# A nanobody against the RepB C-terminal domain-containing protein of Lactococcus lactis

The surface to be covered is a patch of helices and connecting loops on the RepB C-terminal domain-containing protein of Lactococcus lactis, where hydrophobic, polar and charged side chains lie close together. The binder is a nanobody of 116 residues, with three binding loops, CDR1, CDR2 and CDR3, mounted on a framework. All structures and binding changes described here are computed by a model, and none is measured.

Target sequence, which may be one domain of the protein: MKSKYTTLLLENMLLSPFEMQDTKIMAGLQVHVYPLYDELKELRGLNSVKDHLSYVASRREEYSEHNIARYLKKAIEQYLPTVKRQDLNHE

Starting nanobody: QLQLVESGGGLVQAGGSMRLSCAASGSGSIEAMGWHRQAPGKQRELVAAIVGDRITYDDSVKGRFTISRDNTKNTVYLQMNSLKVEDTAVYYCARANYTGSPKIYWGQGTQVTVSS

Residues are numbered sequentially along each chain, without an antibody numbering scheme. Each trial applies edits chosen by a script to the working design, meaning the best nanobody so far, and is judged against it.

## The three binding loops

The starting nanobody is the first working design. The model cannot place it reliably on the target, so what its residues touch is unknown.

Trial 1 changes isoleucine 55 to threonine in CDR2, along with arginine 95 to glutamate, asparagine 97 to aspartate and tyrosine 98 to glutamate in CDR3. When these edits enter the working design, predicted binding weakens. The variant has no dependable placement either. Three closely spaced acids may disturb CDR3, but no contacts are available to support that idea.

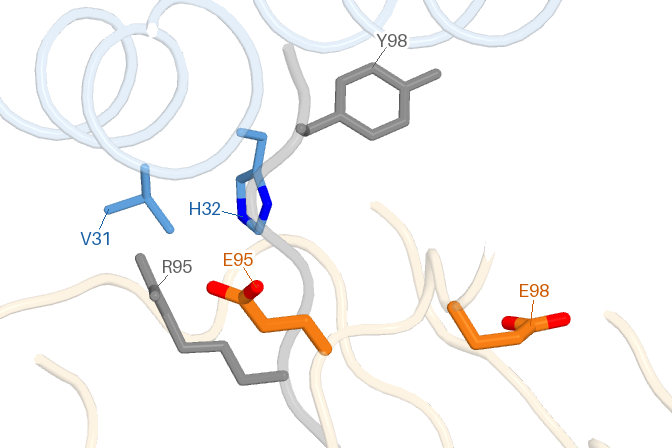
Tyrosine 98 to glutamate and arginine 95 to glutamate near target Val31 and His32, with the old binder laid onto the new pose, old side chains in gray, new ones in orange and target residues in blue. Only one of the repeated predictions is pictured each time, with dashes for its possible hydrogen bonds; the discussion ignores those that don't recur across predictions.

Trial 2 spans all three loops: methionine 33 to phenylalanine in CDR1, tyrosine 57 to glutamine in CDR2, and alanine 96 to methionine and tyrosine 98 to alanine in CDR3. Modeling suggests that the binder loses affinity. Its position stays uncertain, and the loss cannot be assigned to any one edit.

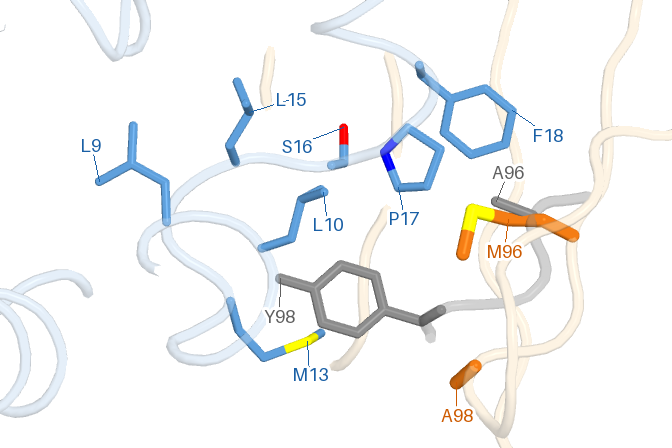
Tyrosine 98 to alanine and alanine 96 to methionine, with target Leu10, Met13, Pro17 and Phe18.

Trial 3 changes alanine 32 to isoleucine in CDR1 and alanine 96 to valine in CDR3. The computed verdict is worse binding. Both edits replace a methyl group with a branched side chain, so crowding is possible, though there is no trustworthy pose to show it.

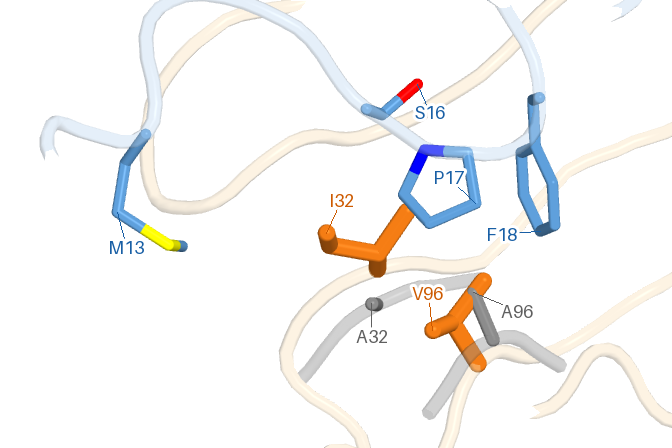
Alanine 96 to valine and alanine 32 to isoleucine, with target Met13, Ser16, Pro17 and Phe18.

Trial 4 combines alanine 32 to isoleucine, methionine 33 to leucine and glycine 34 to leucine in CDR1 with arginine 95 to threonine in CDR3. With these edits, binding is predicted to weaken. The interface remains undefined, and the added bulk may simply fit poorly within the nanobody.

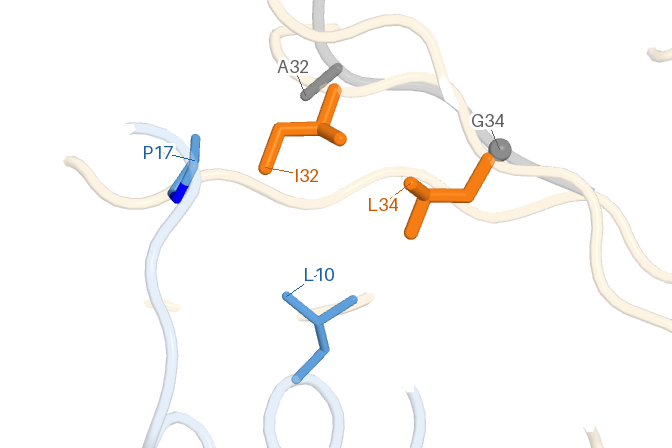
Alanine 32 to isoleucine and glycine 34 to leucine near target Leu10 and Pro17, with the old binder laid onto the new pose.

Trial 5 changes only serine 29 to proline in CDR1. Modeling suggests that the binder retains about the same affinity, and the edit is not kept. Proline restricts the backbone, but this does not settle the nanobody onto a site.

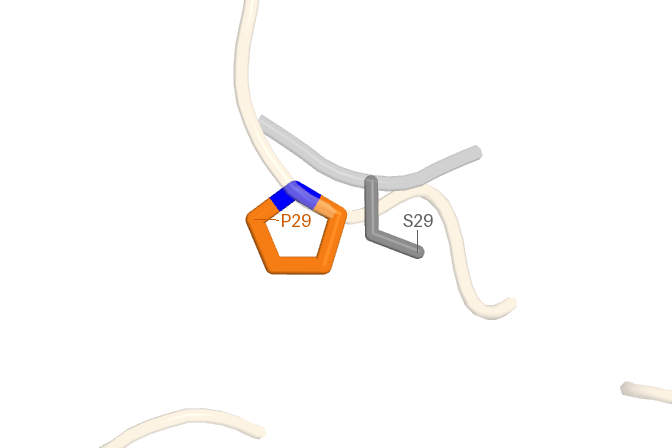
Serine 29 to proline, with no target residue near enough to draw.

Trial 6 pairs threonine 56 to glutamine in CDR2 with alanine 94 to valine in CDR3. The predicted verdict is poorer binding. Both side chains grow, but without a reliable complex the cause is unclear.

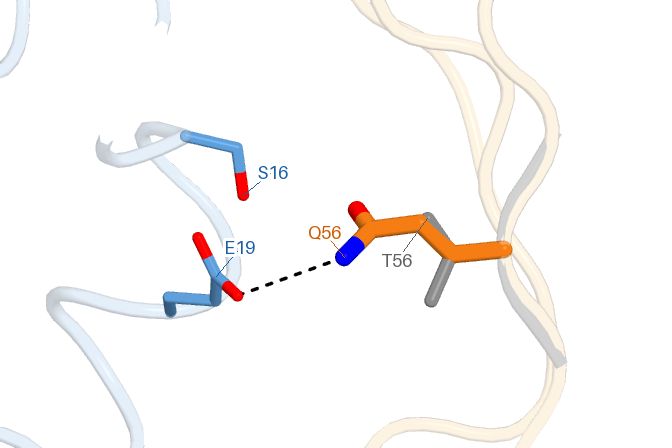
Threonine 56 to glutamine near target Ser16 and Glu19, with the old binder laid onto the new pose.

Trial 7 changes alanine 32 to tyrosine in CDR1, and arginine 95 to aspartate, tyrosine 98 to tryptophan and isoleucine 104 to glutamine in CDR3. When these are introduced, modelled binding falls. Larger rings and a charge reversal arrive together, and no clear interface separates their effects.

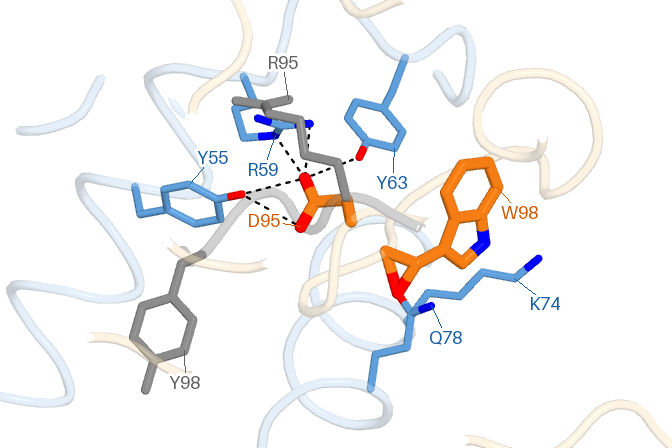
Tyrosine 98 to tryptophan and arginine 95 to aspartate near target Tyr55, Arg59, Tyr63 and Lys74, with the old binder laid onto the new pose.

Trial 8 changes glycine 34 to aspartate in CDR1, arginine 54 to glycine and threonine 56 to aspartate in CDR2, and proline 102 to asparagine in CDR3. The model suggests a loss of affinity. The loops become more negative, but the placement is too uncertain to say whether that matters.

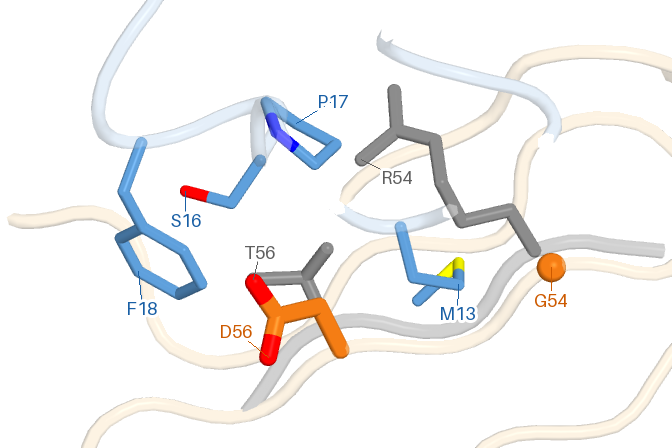
Arginine 54 to glycine and threonine 56 to aspartate near target Met13, Ser16, Pro17 and Phe18, with the old binder laid onto the new pose.

Trial 9 changes alanine 32 to arginine in CDR1, arginine 54 to lysine and threonine 56 to serine in CDR2, and glycine 100 to arginine in CDR3. The computed verdict is weaker binding. This more positive set also leaves the pose unresolved and the loss unexplained.

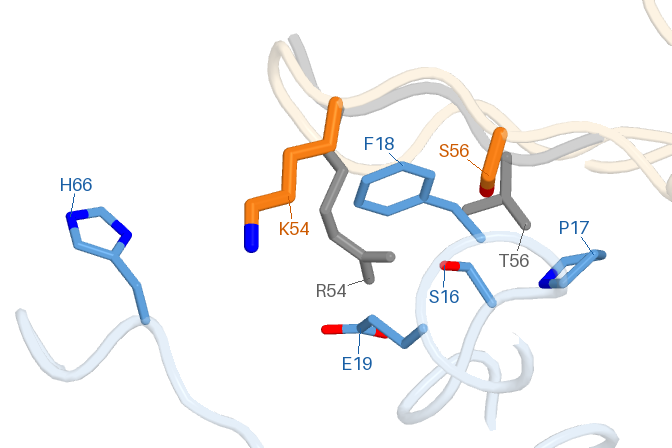
Arginine 54 to lysine and threonine 56 to serine near target Ser16, Glu19 and His66, with the old binder laid onto the new pose.

## CDR2 and CDR3

Trial 10 changes arginine 54 to serine in CDR2, still in the starting nanobody. With this single edit, predicted binding weakens. No partner can be identified, but the result suggests that the length or charge of binder Arg54 is useful.

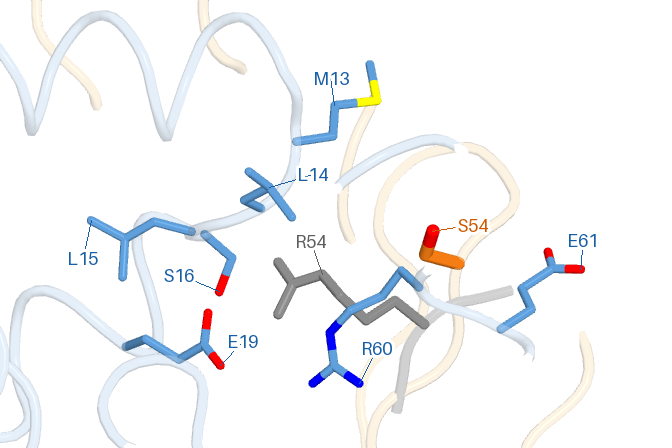
Arginine 54 to serine, with target Met13, Leu14, Glu19 and Arg60.

Trial 11 changes tyrosine 57 to threonine in CDR2 and tyrosine 98 to asparagine in CDR3; neither ring has known contacts. Modeling suggests that the binder gains affinity, and this variant becomes the working design.

The nanobody now takes a defined position. Its Asn98 hydrogen bonds to the backbone of target Leu10 and Leu15, while its Thr57 only grazes target His66. A short amide can both donate and accept hydrogen bonds, which suits exposed backbone and may anchor CDR3. The edits arrive together, however, so neither earns the credit alone.

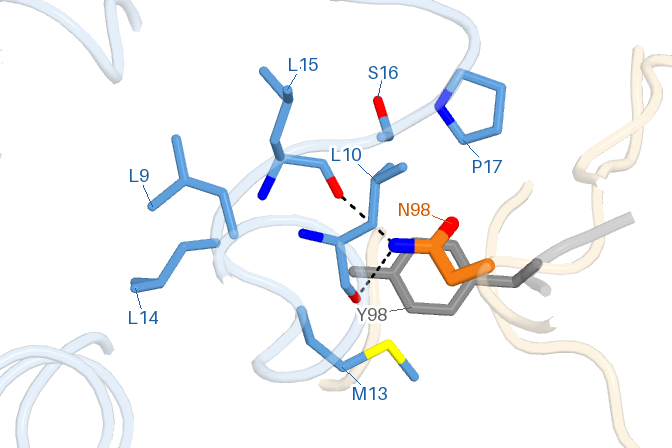
Tyrosine 98 to asparagine, with target Leu10, Met13, Leu15 and Pro17.

Trial 12 changes arginine 54 to leucine. In the working design, this arginine forms a salt bridge with target Glu19, hydrogen bonds to the backbone of target Leu14 and rests against target Arg60. The predicted verdict is worse binding, and the arginine stays. The variant loses its defined pose, probably because leucine supplies neither the charge nor the hydrogen bond donors.

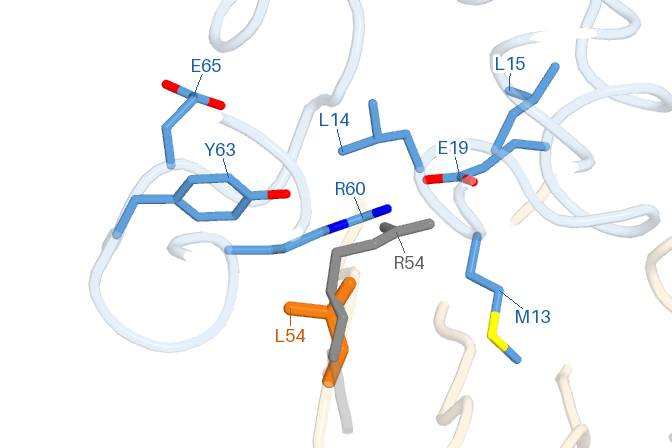
Arginine 54 to leucine, with target Leu14, Glu19, Arg60 and Tyr63.

Trial 13 changes glycine 100 to glutamate, at a CDR3 position with no consistent target contact. When it is introduced, predicted binding improves, and the edit is carried forward.

Binder Glu100 lies against target Thr6, Thr7 and Leu10 and hydrogen bonds to Thr7. The likely benefit is reach: its methylene groups and carboxylate engage surface that glycine leaves unused. Elsewhere, binder Ala32 meets target Pro17 and binder Lys62 meets target His66, while binder Arg54 no longer leans on target Arg60.

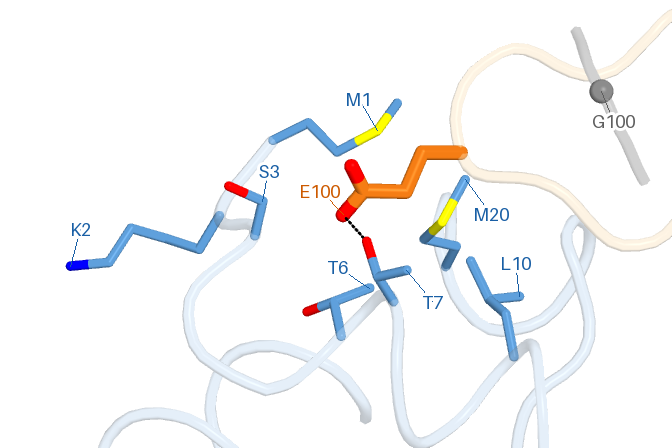
Glycine 100 to glutamate near target Lys2, Thr6, Thr7 and Leu10, with the old binder laid onto the new pose.

## Around target Pro17, Phe18 and Glu19

Trial 14 changes isoleucine 30 to valine in CDR1 and proline 102 to alanine in CDR3. The isoleucine has no regular partner, whereas the proline sits against target Pro17 and Met20. Modeling suggests that affinity holds about level, and the working design is unchanged.

Binder Val30 also finds no partner, and Ala102 merely brushes target Pro17. Binder Arg54 regains target Arg60, but packing is lost between binder Ala32, Lys62 and Glu100 and target Pro17, His66 and Thr7, respectively. The proline's contacts appear dispensable.

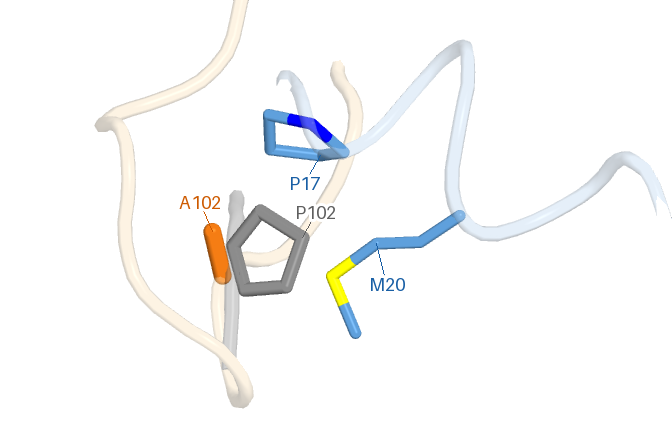
Proline 102 to alanine, with target Pro17 and Met20.

Trial 15 changes glutamate 31 to serine and alanine 32 to tyrosine in CDR1, together with arginine 54 to leucine and asparagine 98 to phenylalanine. The glutamate skims target Met13, and the alanine contacts target Pro17 and Phe18. The arginine holds target Glu19, Leu14 and Ile68, while the asparagine makes its backbone bonds and touches target Pro17.

The computed verdict is far worse binding, and the set is dropped. No reliable pose survives. Replacing two polar anchors with hydrocarbon side chains is a plausible cause, although the CDR1 edits may contribute.

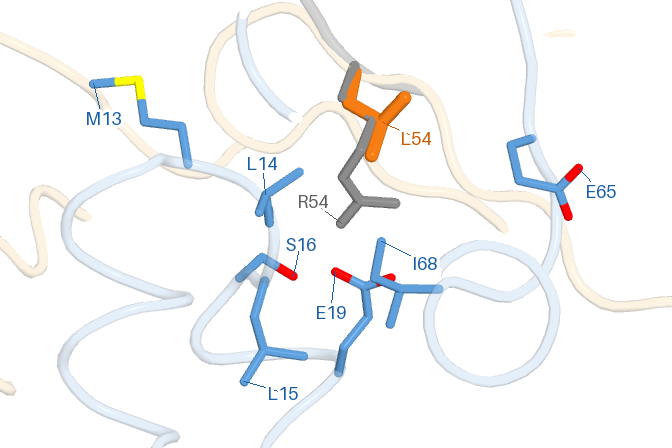
Arginine 54 to leucine near target Leu14, Glu19 and Ile68, with the variant laid onto the earlier design's pose.

Trial 16 changes only alanine 32 to asparagine, replacing the methyl group that meets target Pro17 and Phe18. With this edit, predicted binding weakens, so the alanine remains. The variant cannot be placed with confidence. With the neighbouring binder residues as they stand, a larger, polar side chain may fit poorly against these nonpolar rings.

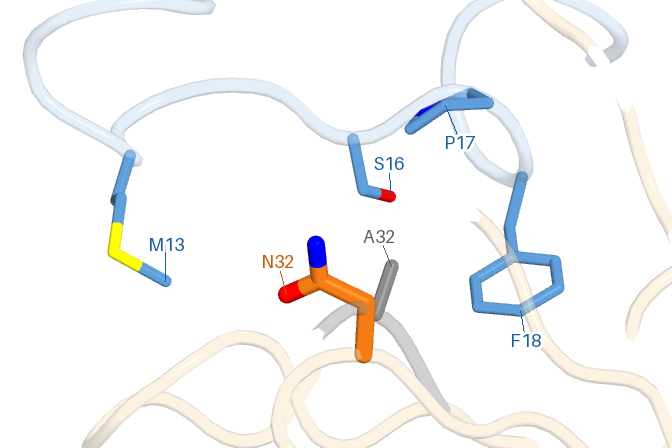
Alanine 32 to asparagine, with target Met13, Ser16, Pro17 and Phe18.

Trial 17 combines alanine 32 to serine with three reversions: threonine 57 to tyrosine, asparagine 98 to tyrosine and glutamate 100 to glycine. On the target, the alanine touches Pro17 and Phe18, the threonine His66, the asparagine Leu10, Leu15 and Pro17, and the glutamate Thr6, Thr7 and Leu10. Modeling suggests that the binder loses affinity, and the edits are discarded. The pose becomes uncertain again, as might be expected when the earlier gains are undone; the serine's share is unknown.

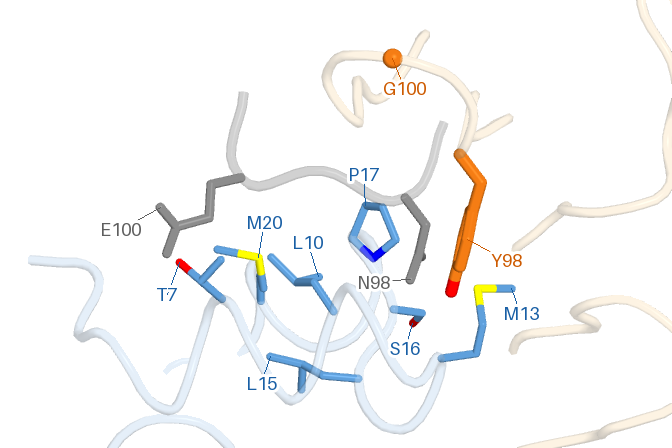
Asparagine 98 to tyrosine and glutamate 100 to glycine, with target Thr7, Leu10, Leu15 and Pro17.

Trial 18 changes alanine 32 to asparagine, methionine 33 to tryptophan, threonine 56 to serine and proline 102 to alanine. The alanine meets target Pro17 and Phe18, and the methionine just reaches Phe18. The threonine lies against target Glu19 and hydrogen bonds to it and to the backbone of target His66. The proline contacts target Pro17 and Met20. The predicted verdict is far better binding, and all four edits join the working design.

Binder Asn32 rests on target Phe18, while Trp33 and Ala102 only graze target Phe18 and Pro17, respectively. Binder Ser56 keeps its hold on target Glu19 but lacks the backbone bond. Nearby, binder Ile55 now packs against target His66, binder Thr57 hydrogen bonds to it, and binder Lys62 leaves it. Binder Asp58 gains a salt bridge with target Lys24.

The edited residues' own contacts do not explain so large a gain, which may instead come from better seating of CDR2. No single edit can be credited. Asn32, unfavorable alone, is at least tolerated in this company.

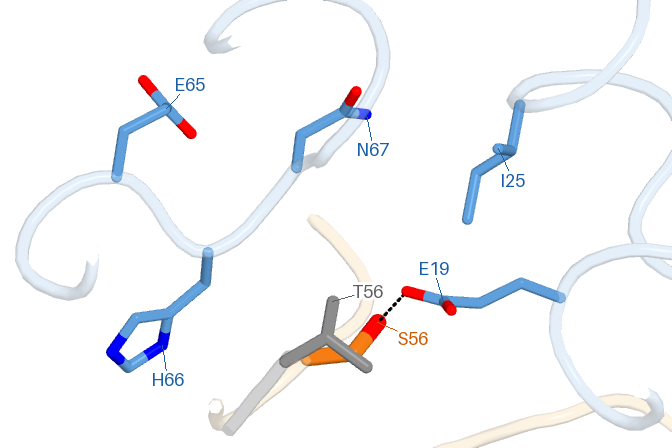
Threonine 56 to serine, with target Glu19, Ile25 and His66.

## The interface as a whole

The design from trial 18 is the best overall. It is predicted to bind far better than the start, with moderate confidence in the modelled interface. It carries Thr57 and Asn98 from trial 11, Glu100 from trial 13, and Asn32, Trp33, Ser56 and Ala102 from trial 18.

Final nanobody: QLQLVESGGGLVQAGGSMRLSCAASGSGSIENWGWHRQAPGKQRELVAAIVGDRISTDDSVKGRFTISRDNTKNTVYLQMNSLKVEDTAVYYCARANNTESAKIYWGQGTQVTVSS

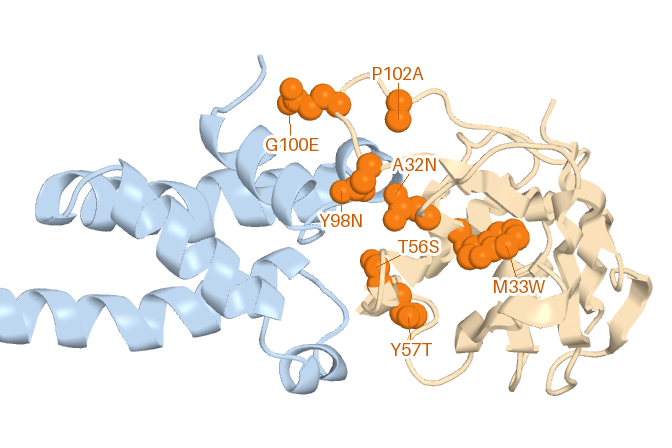
The whole final complex, with the target in pale blue, the binder in pale orange and side chains that differ from the start as orange spheres.

The predictions favor a binder that surrounds target Phe18 and secures the flanks with polar contacts. Binder Asn32, Ala94, Ala96 and Ile104, with framework His36 and Leu46, gather around that ring. Small side chains seem prudent at binder positions 94 and 96, although larger ones are tested only alongside other edits.

In CDR2, the predictions favor arginine at position 54. In the final model it pairs with target Glu19, bonds to the backbone of target Met13 and lies against target Leu14, Tyr63 and Ile68. Small hydroxyl side chains at binder positions 56 and 57 suit target Glu19 and His66. Binder Asp53, Asp58 and framework Asp59 complement target Arg60, Lys24 and Arg70, although like charges remain close between binder Asp58 and target Asp22, and between binder Lys62 and target Arg70.

In CDR3, they favor a short amide at position 98 to meet the target's backbone, and glutamate at position 100, which in the final model hydrogen bonds to target Thr7 and pairs with target Lys2. That glutamate is the only edit shown to help on its own.

The predictions discourage replacing binder Arg54, and every set that puts an aromatic ring at position 98 fares worse. Enlarging binder position 32 also calls for caution: it accompanies a predicted gain only as asparagine, edited together with positions 33, 56 and 102.